# Changing a nanobody against a FeoA family protein

The site on this FeoA family protein from Tepidibacter poses a problem of mixed chemistry. Leucine and isoleucine side chains lie beside exposed backbone, polar amides and charged groups, so a binder has to cover nonpolar surface without stranding hydrogen-bond partners. All outcomes here are predicted from computer models of the target with its binder; neither the structures nor the binding are measured.

Target sequence: MQTTLKDLDIEKKCIVIGLLNDGISRRRMLDLGIVPGALIEGIRKSPLGEPKLYKIKGALIALRKEETVNILVKIVEK

Starting nanobody (VHH): QVQLQESGGGLVMTGGSLRLSCAVSGRTLDDLTIAWFRQAPGKEREFVSGMVWVIDRTYSADSVKDRFTISRDKTKNTVYLQMNSLKPEDTAVYYCAARELGERLKSRRPSDYDYWGQGTQVTVSS

Structure prediction before any mutation:
Amino acid sequence: MQTTLKDLDIEKKCIVIGLLNDGISRRRMLDLGIVPGALIEGIRKSPLGEPKLYKIKGALIALRKEETVNILVKIVEK
Amino acid sequence: QVQLQESGGGLVMTGGSLRLSCAVSGRTLDDLTIAWFRQAPGKEREFVSGMVWVIDRTYSADSVKDRFTISRDKTKNTVYLQMNSLKPEDTAVYYCAARELGERLKSRRPSDYDYWGQGTQVTVSS
């Protein structure tokens, strides 16, 4: 099931397919380890729902929906 | 194997409209980016508008974004290009192309697209 990272629920995992953004935003995502094949887990969200905390390559990274709508993923069902 | 078939081209007056269709067959479109390119006589193919099919995310060349709209019909596995306010400069063969999803989802380069239709002629007269 393919969607954007925005749609990944807490405690669920996905695999990165690709990026929609360009330029500095794209480079920032790549530097964070958000590359094809990377496993991302939804960890928690703040009380206001944003930002969400994700586990990416062992690091905890906070991302907002303006960022996660640009990351195409495949949800891992297990 | 992906097969693409364009239709809807023709002769239209300046200021007119046309809608192009690209019927896609051979596999699920969920793994594809689909885009329209065009090639005027003596010029290289240039990007017009594209779509990451599965999330209906579209992107267009600045020169056409206010006049052309790309859309899809999931039940027909078809991508459309609605072309409004046509100008003589829009005269070209229009191609539908597809590529598998990769790291850069919104490519504007023809060399990144693996599957191509045969093209449909659009001619805009003065």

Numbering is sequential along each chain, with no antibody scheme. Every change is in the binder, and each trial is compared with the working design, the best so far.

At the start, the binder's CDR1 and CDR2 loops meet the target's Q2, with CDR2 also reaching L20, V69, N70 and L72. CDR3 lies along the target's I17 to L20 and extends to D22 and R26.

## Trial 1: D to T at position 30, G to D at 102, E to K at 103, R to G at 104

Predicted binding is far weaker, and the model finds no reliable placement. Binder E103 and R104 originally form salt bridges with target R26 and D22, respectively. Reversing one charge and deleting the other plausibly hurts, though the changes cannot be separated.

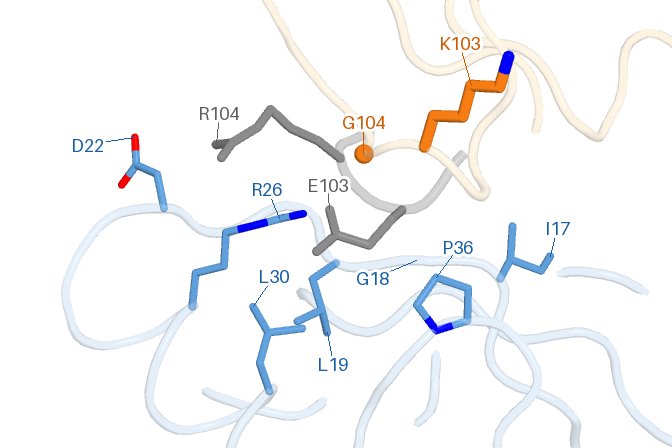
E to K at position 103 and R to G at 104 near target D22 and R26, with old side chains gray, new ones orange and target residues blue. The close-ups each come from a single predicted structure, whose polar contacts are dashed; the text goes by what most predictions agree on, which may be fewer bonds.

## Trial 2: V to T at position 54

This CDR2 change leaves predicted binding about the same. Valine rests against target Q2; the similarly shaped threonine keeps that contact, hydrogen-bonds to Q2 and reaches L72. The cost of taking its hydroxyl out of water may offset the gain. The working design keeps valine.

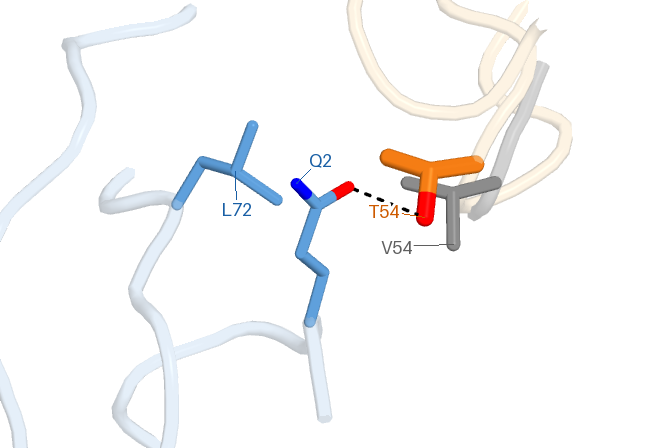
V to T at position 54, with target Q2 and L72.

## Trial 3: D to S at position 31, V to Y at 54, R to F at 104, L to M at 105

Together these give far weaker predicted binding and no dependable pose. Phenylalanine cannot replace binder R104's salt bridge with target D22, and tyrosine may crowd target Q2, but neither effect is isolated.

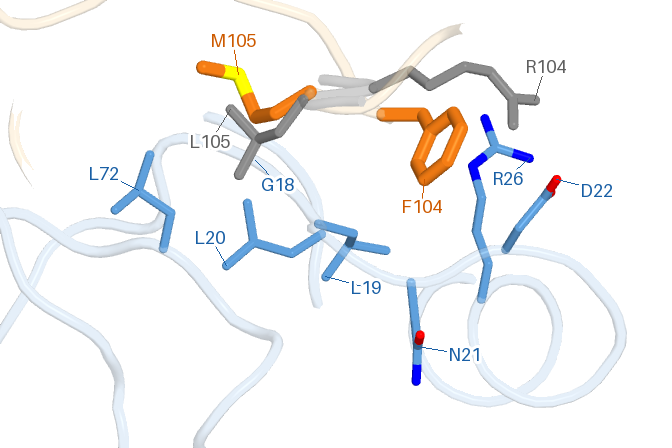
L to M at position 105 and R to F at 104, with target L19, L20, D22 and R26.

## Trial 4: V to I at position 54

With isoleucine, predicted binding is weaker. Where valine sits against target Q2, the longer side chain only grazes Q2 and L72. Extra nonpolar bulk apparently fits this partly polar spot less well.

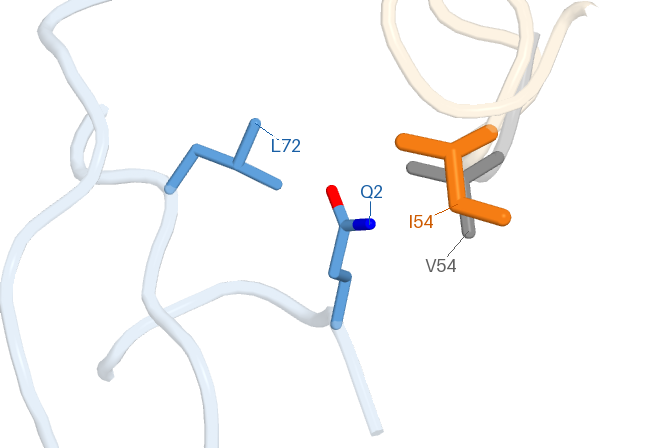
V to I at position 54, beside target Q2 and L72.

## Trial 5: L to V at position 101

Shortening this CDR3 side chain weakens predicted binding. Leucine spans the target's nonpolar I17 and L72, whereas valine just brushes I17, which suggests that reach matters.

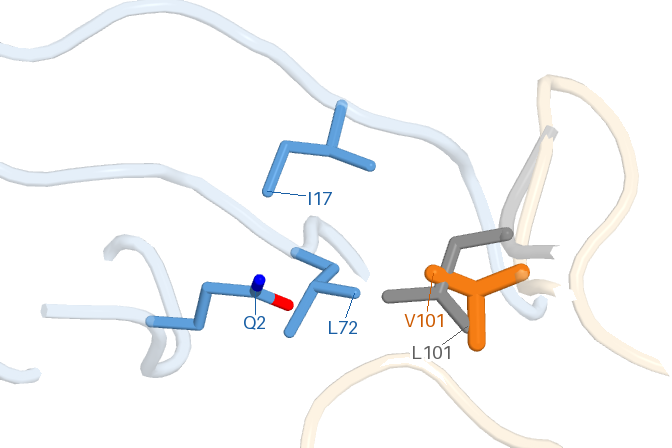
L to V at position 101, with target I17 and L72.

## Trial 6: L to P at position 105

Predicted binding is stronger, and proline enters the working design. Leucine contacts target G18, L19, L20 and L72 and makes a backbone hydrogen bond with L19. Proline, lacking an amide hydrogen, loses that bond but still touches G18, L20 and L72.

Nearby, binder E103 trades its salt bridge with target R26 for a backbone hydrogen bond, and binder L101 leaves target I17. These contacts do not explain the gain; a compact residue may simply suit the loop.

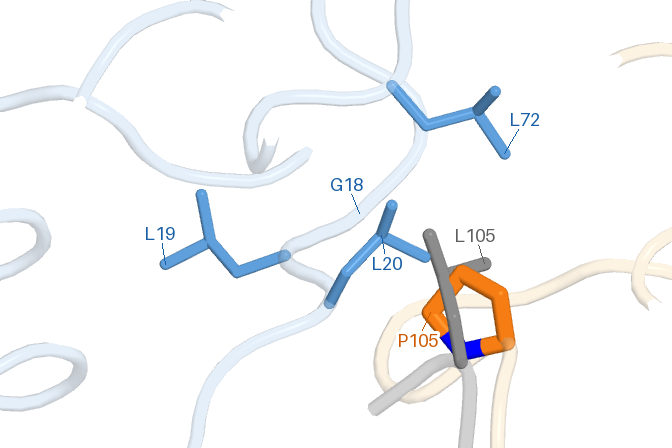
L to P at position 105, with target G18, L19, L20 and L72.

## Trial 7: R to K at position 104

The charge is conserved, yet predicted binding is weaker. Lysine loses arginine's salt bridge with target D22 while still lying against the like-charged target R26. In this design, repulsion without compensation is a likely cause.

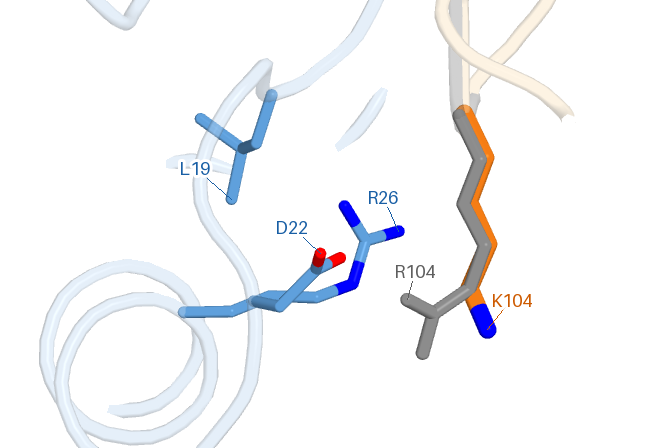
R to K at position 104, near target D22 and R26.

## Trial 8: R to K at position 57

Here lysine makes predicted binding far weaker. The CDR2 arginine lies on target L20 and hydrogen-bonds to N70 and the backbone of V69; lysine merely skims L20. The guanidinium group's reach and multiple donors seem to matter beyond its charge.

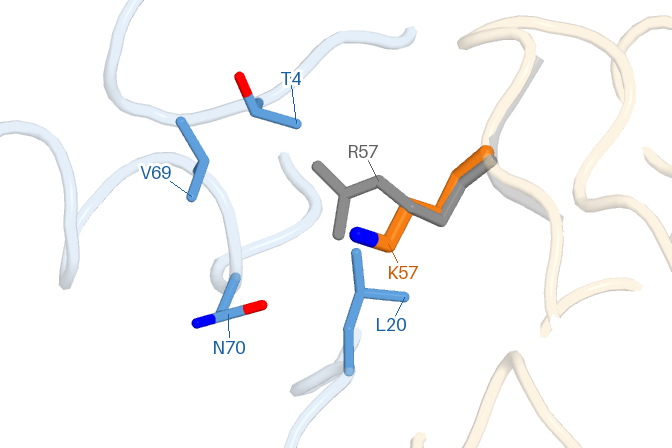
R to K at position 57, with target L20, V69 and N70.

## Trial 9: V to S at position 54, E to F at 103, R to E at 104, P to I at 105

The combination is predicted to bind far more weakly. Serine hydrogen-bonds to target Q2, phenylalanine covers target R26, L30 and P36, and isoleucine adds contact with target L19. Glutamate, however, gives up the salt bridge to target D22 and hardly meets R26. New contacts do not guarantee a gain, and no single cause is established.

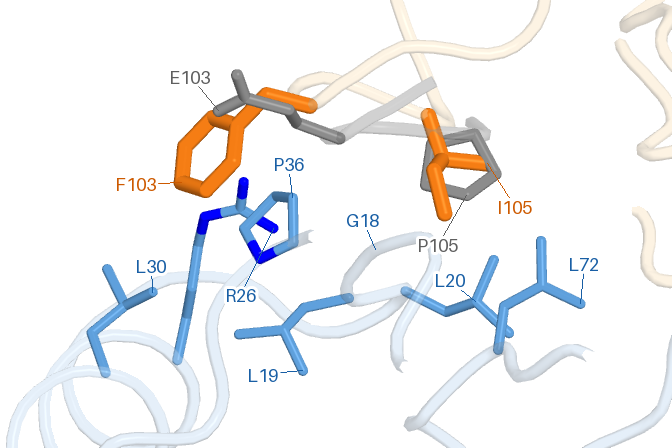
P to I at position 105 and E to F at 103, with target L19, R26, L30 and P36.

## Trial 10: V to H at position 54, E to L at 103, R to Q at 104, P to F at 105

Far weaker predicted binding follows, with no trustworthy pose. The set removes two CDR3 charges near target R26 and replaces the compact proline over target G18 with a large aromatic ring. Either could contribute.

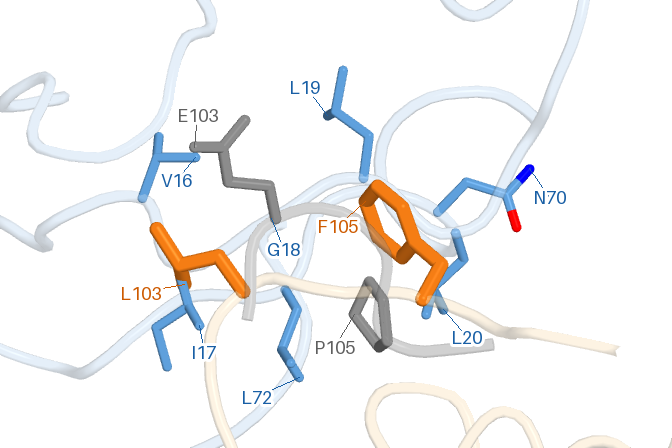
E to L at position 103 and P to F at 105, laid onto the earlier design's pose near target G18, L19 and L20.

## Trial 11: P to S at position 105

Serine strengthens predicted binding and is carried forward. It gives up proline's nonpolar contacts, restores the backbone hydrogen bond with target L19 and adds another to L19's backbone. A small polar residue appears well matched to this exposed strand edge.

The surroundings shift too. Binder V52, V54 and L101 gain contact with target L20, L72 and I17, respectively, while binder D31, I55 and R57 lose their respective contacts with target Q2, T4 and L20.

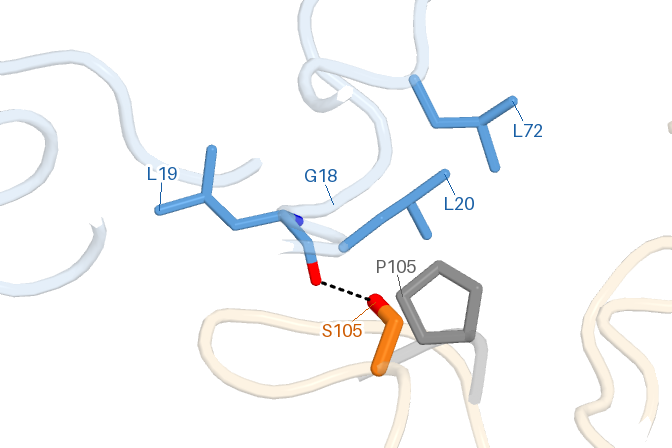
P to S at position 105, with target G18, L19 and L20.

## Trial 12: R to M at position 57

Predicted binding becomes far weaker. Methionine settles on target L20 but cannot supply arginine's hydrogen bond to the backbone of target V69. The binder's V52 also leaves L20, and its V54 and I55 leave L72. Binder E103 gains contacts, including the salt bridge with target R26, apparently too little to compensate. As with lysine, arginine's hydrogen bonding seems hard to replace.

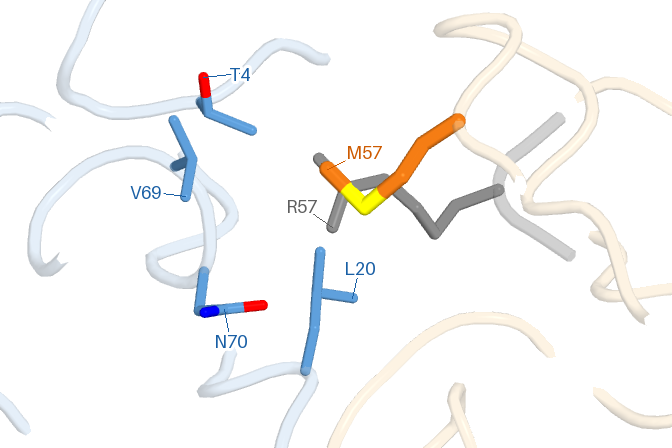
R to M at position 57, near target L20, V69 and N70.

## Trial 13: L to M at position 101

Despite the similar size, predicted binding is far weaker and the placement becomes uncertain. Taken with the valine result, this suggests that target I17 and L72 favor leucine's particular length and branching.

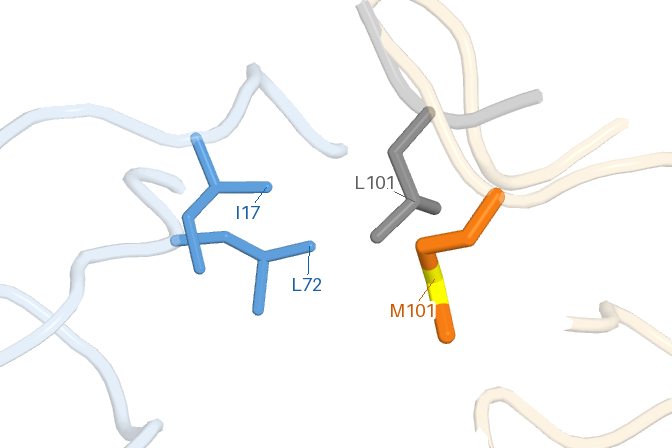
L to M at position 101, beside target I17 and L72.

## Trial 14: S to I at position 105

Isoleucine yields weaker predicted binding. It covers target G18, L19, L20 and L72 and keeps the backbone pairing with L19, but lacks serine's additional hydrogen bond. Binder V52, V54 and L101 lose the contacts gained with serine, although some others return. Bulk here may keep the neighbors from seating.

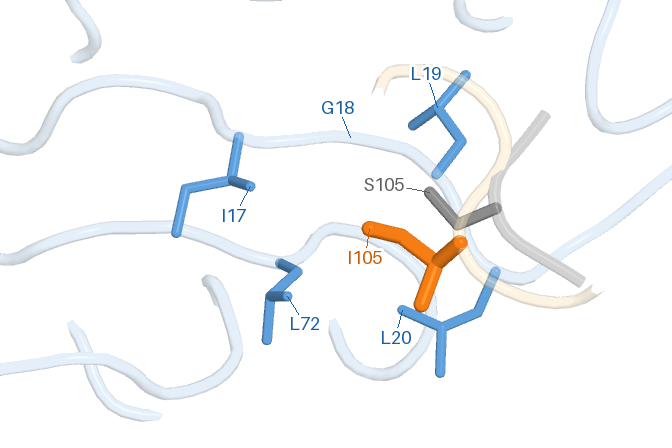
S to I at position 105, with target G18, L19, L20 and L72.

## Trial 15: D to N at position 31, V to D at 54, I to W at 55, R to I at 57

This set leaves predicted binding far weaker, without a credible pose. It places charge and bulk where binder V54 and I55 meet target L72, and removes the arginine that bonds to target V69. Their separate effects are unknown.

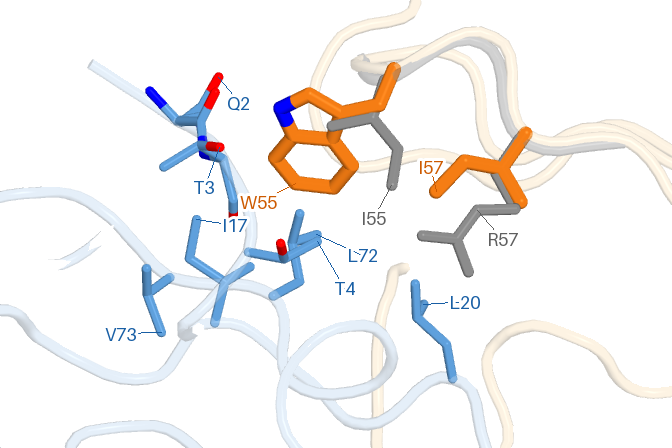
I to W at position 55 and R to I at 57, laid onto the earlier design's pose near target T3, L20 and L72.

## Trial 16: L to A at position 29, L to Y at 32, V to T at 54, R to K at 104

Stronger predicted binding brings all four changes into the working design. Threonine adds a hydrogen bond to target Q2. Lysine stays against target R26, losing both the salt bridge with D22 and the close approach of like charges. Positions 29 and 32 in CDR1 make no lasting target contact before or after, so any effect is presumably indirect.

Alone in earlier designs, threonine is neutral and lysine unfavorable. Context evidently matters, and no single change can take the credit.

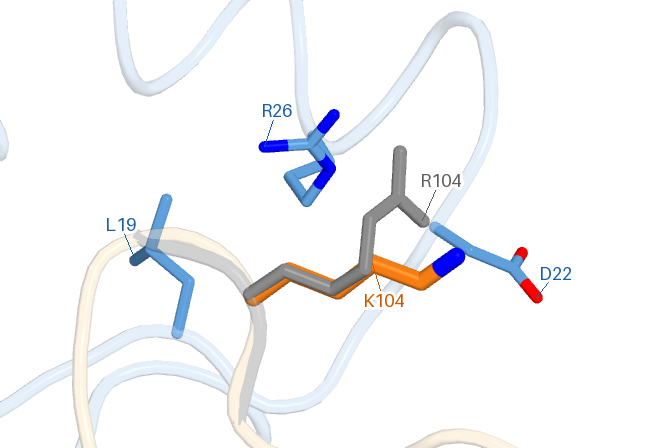
R to K at position 104, with target L19, D22 and R26.

## Trial 17: D to E at position 30, G to L at 102, S to R at 105, K to H at 106

Predicted binding is far weaker, and no clear pose emerges. Binder G102 and S105 both hydrogen-bond to the backbone of target L19. Large side chains may block that close approach, though the other changes could contribute.

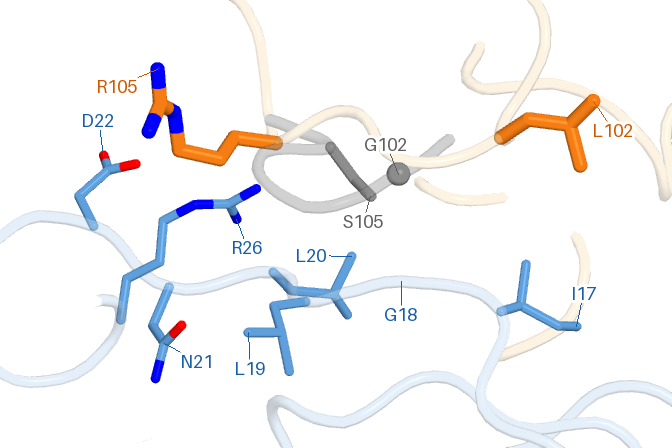
S to R at position 105 and G to L at 102, near target G18, L19 and L20.

## Trial 18: T to Q at position 54, R to F at 57, E to W at 103, S to V at 105

The model gives far weaker predicted binding and cannot place the binder reliably. The side chains that hydrogen-bond to target Q2, V69 and L19 are all replaced at once, so the loss cannot be assigned to one.

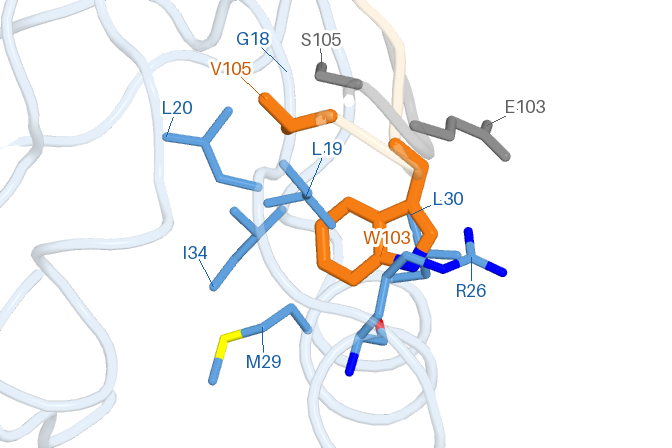
E to W at position 103 and S to V at 105, laid onto the earlier design's pose near target L19, R26 and L30.

## Trial 19: T to D at position 54, I to L at 55, L to P at 101, G to T at 102

These changes produce far weaker predicted binding and an uncertain pose. Binder T54, I55 and L101 all touch target L72, and binder G102 pairs with L19's backbone. Disturbing this cluster is a plausible explanation.

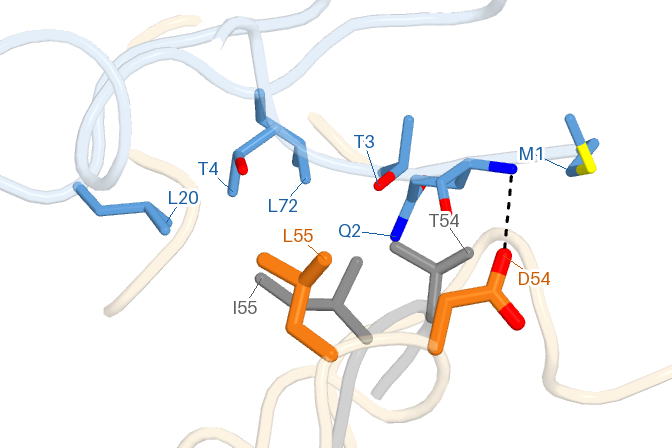
I to L at position 55 and T to D at 54, with target Q2, T3 and L72.

## The final design

The best design comes from trial 16, with far stronger predicted binding than the start and a confidently modeled interface. It carries L to A at position 29, L to Y at 32, V to T at 54, R to K at 104 and L to S at 105.

Final sequence: QVQLQESGGGLVMTGGSLRLSCAVSGRTADDYTIAWFRQAPGKEREFVSGMVWTIDRTYSADSVKDRFTISRDKTKNTVYLQMNSLKPEDTAVYYCAARELGEKSKSRRPSDYDYWGQGTQVTVSS

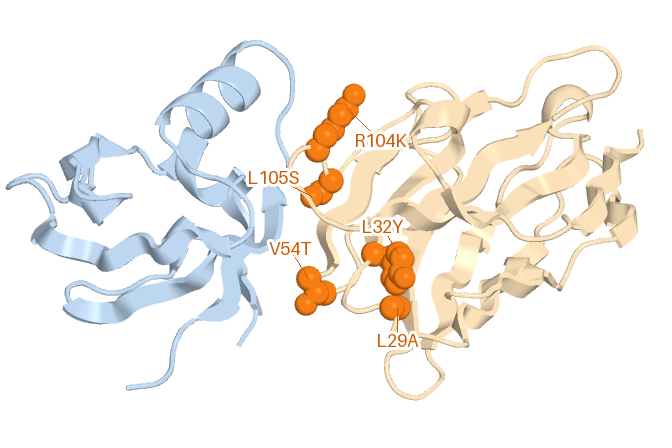
The final complex, with the target pale blue, the binder pale orange and side chains that differ from the start as orange spheres.

## What this target wants from a binder

The predictions favor backbone pairing with target L19, supplied by glycine at binder position 102 and serine at 105. They also favor arginine at 57 for the backbone of target V69, and leucine at 101 across target I17 and L72. Position 54, beside target Q2, suits a small branched residue, threonine or valine.

Binder I55 covers target T3 and L72, binder V52 and K106 flank target L20, and binder E103 and K104 meet target R26, though these preferences are less well established.

The predictions disfavor bulky nonpolar residues at 105, isoleucine at 54, valine or methionine at 101, and lysine or methionine at 57. Fitted nonpolar contacts and well-placed hydrogen bonds appear to count for more than added bulk.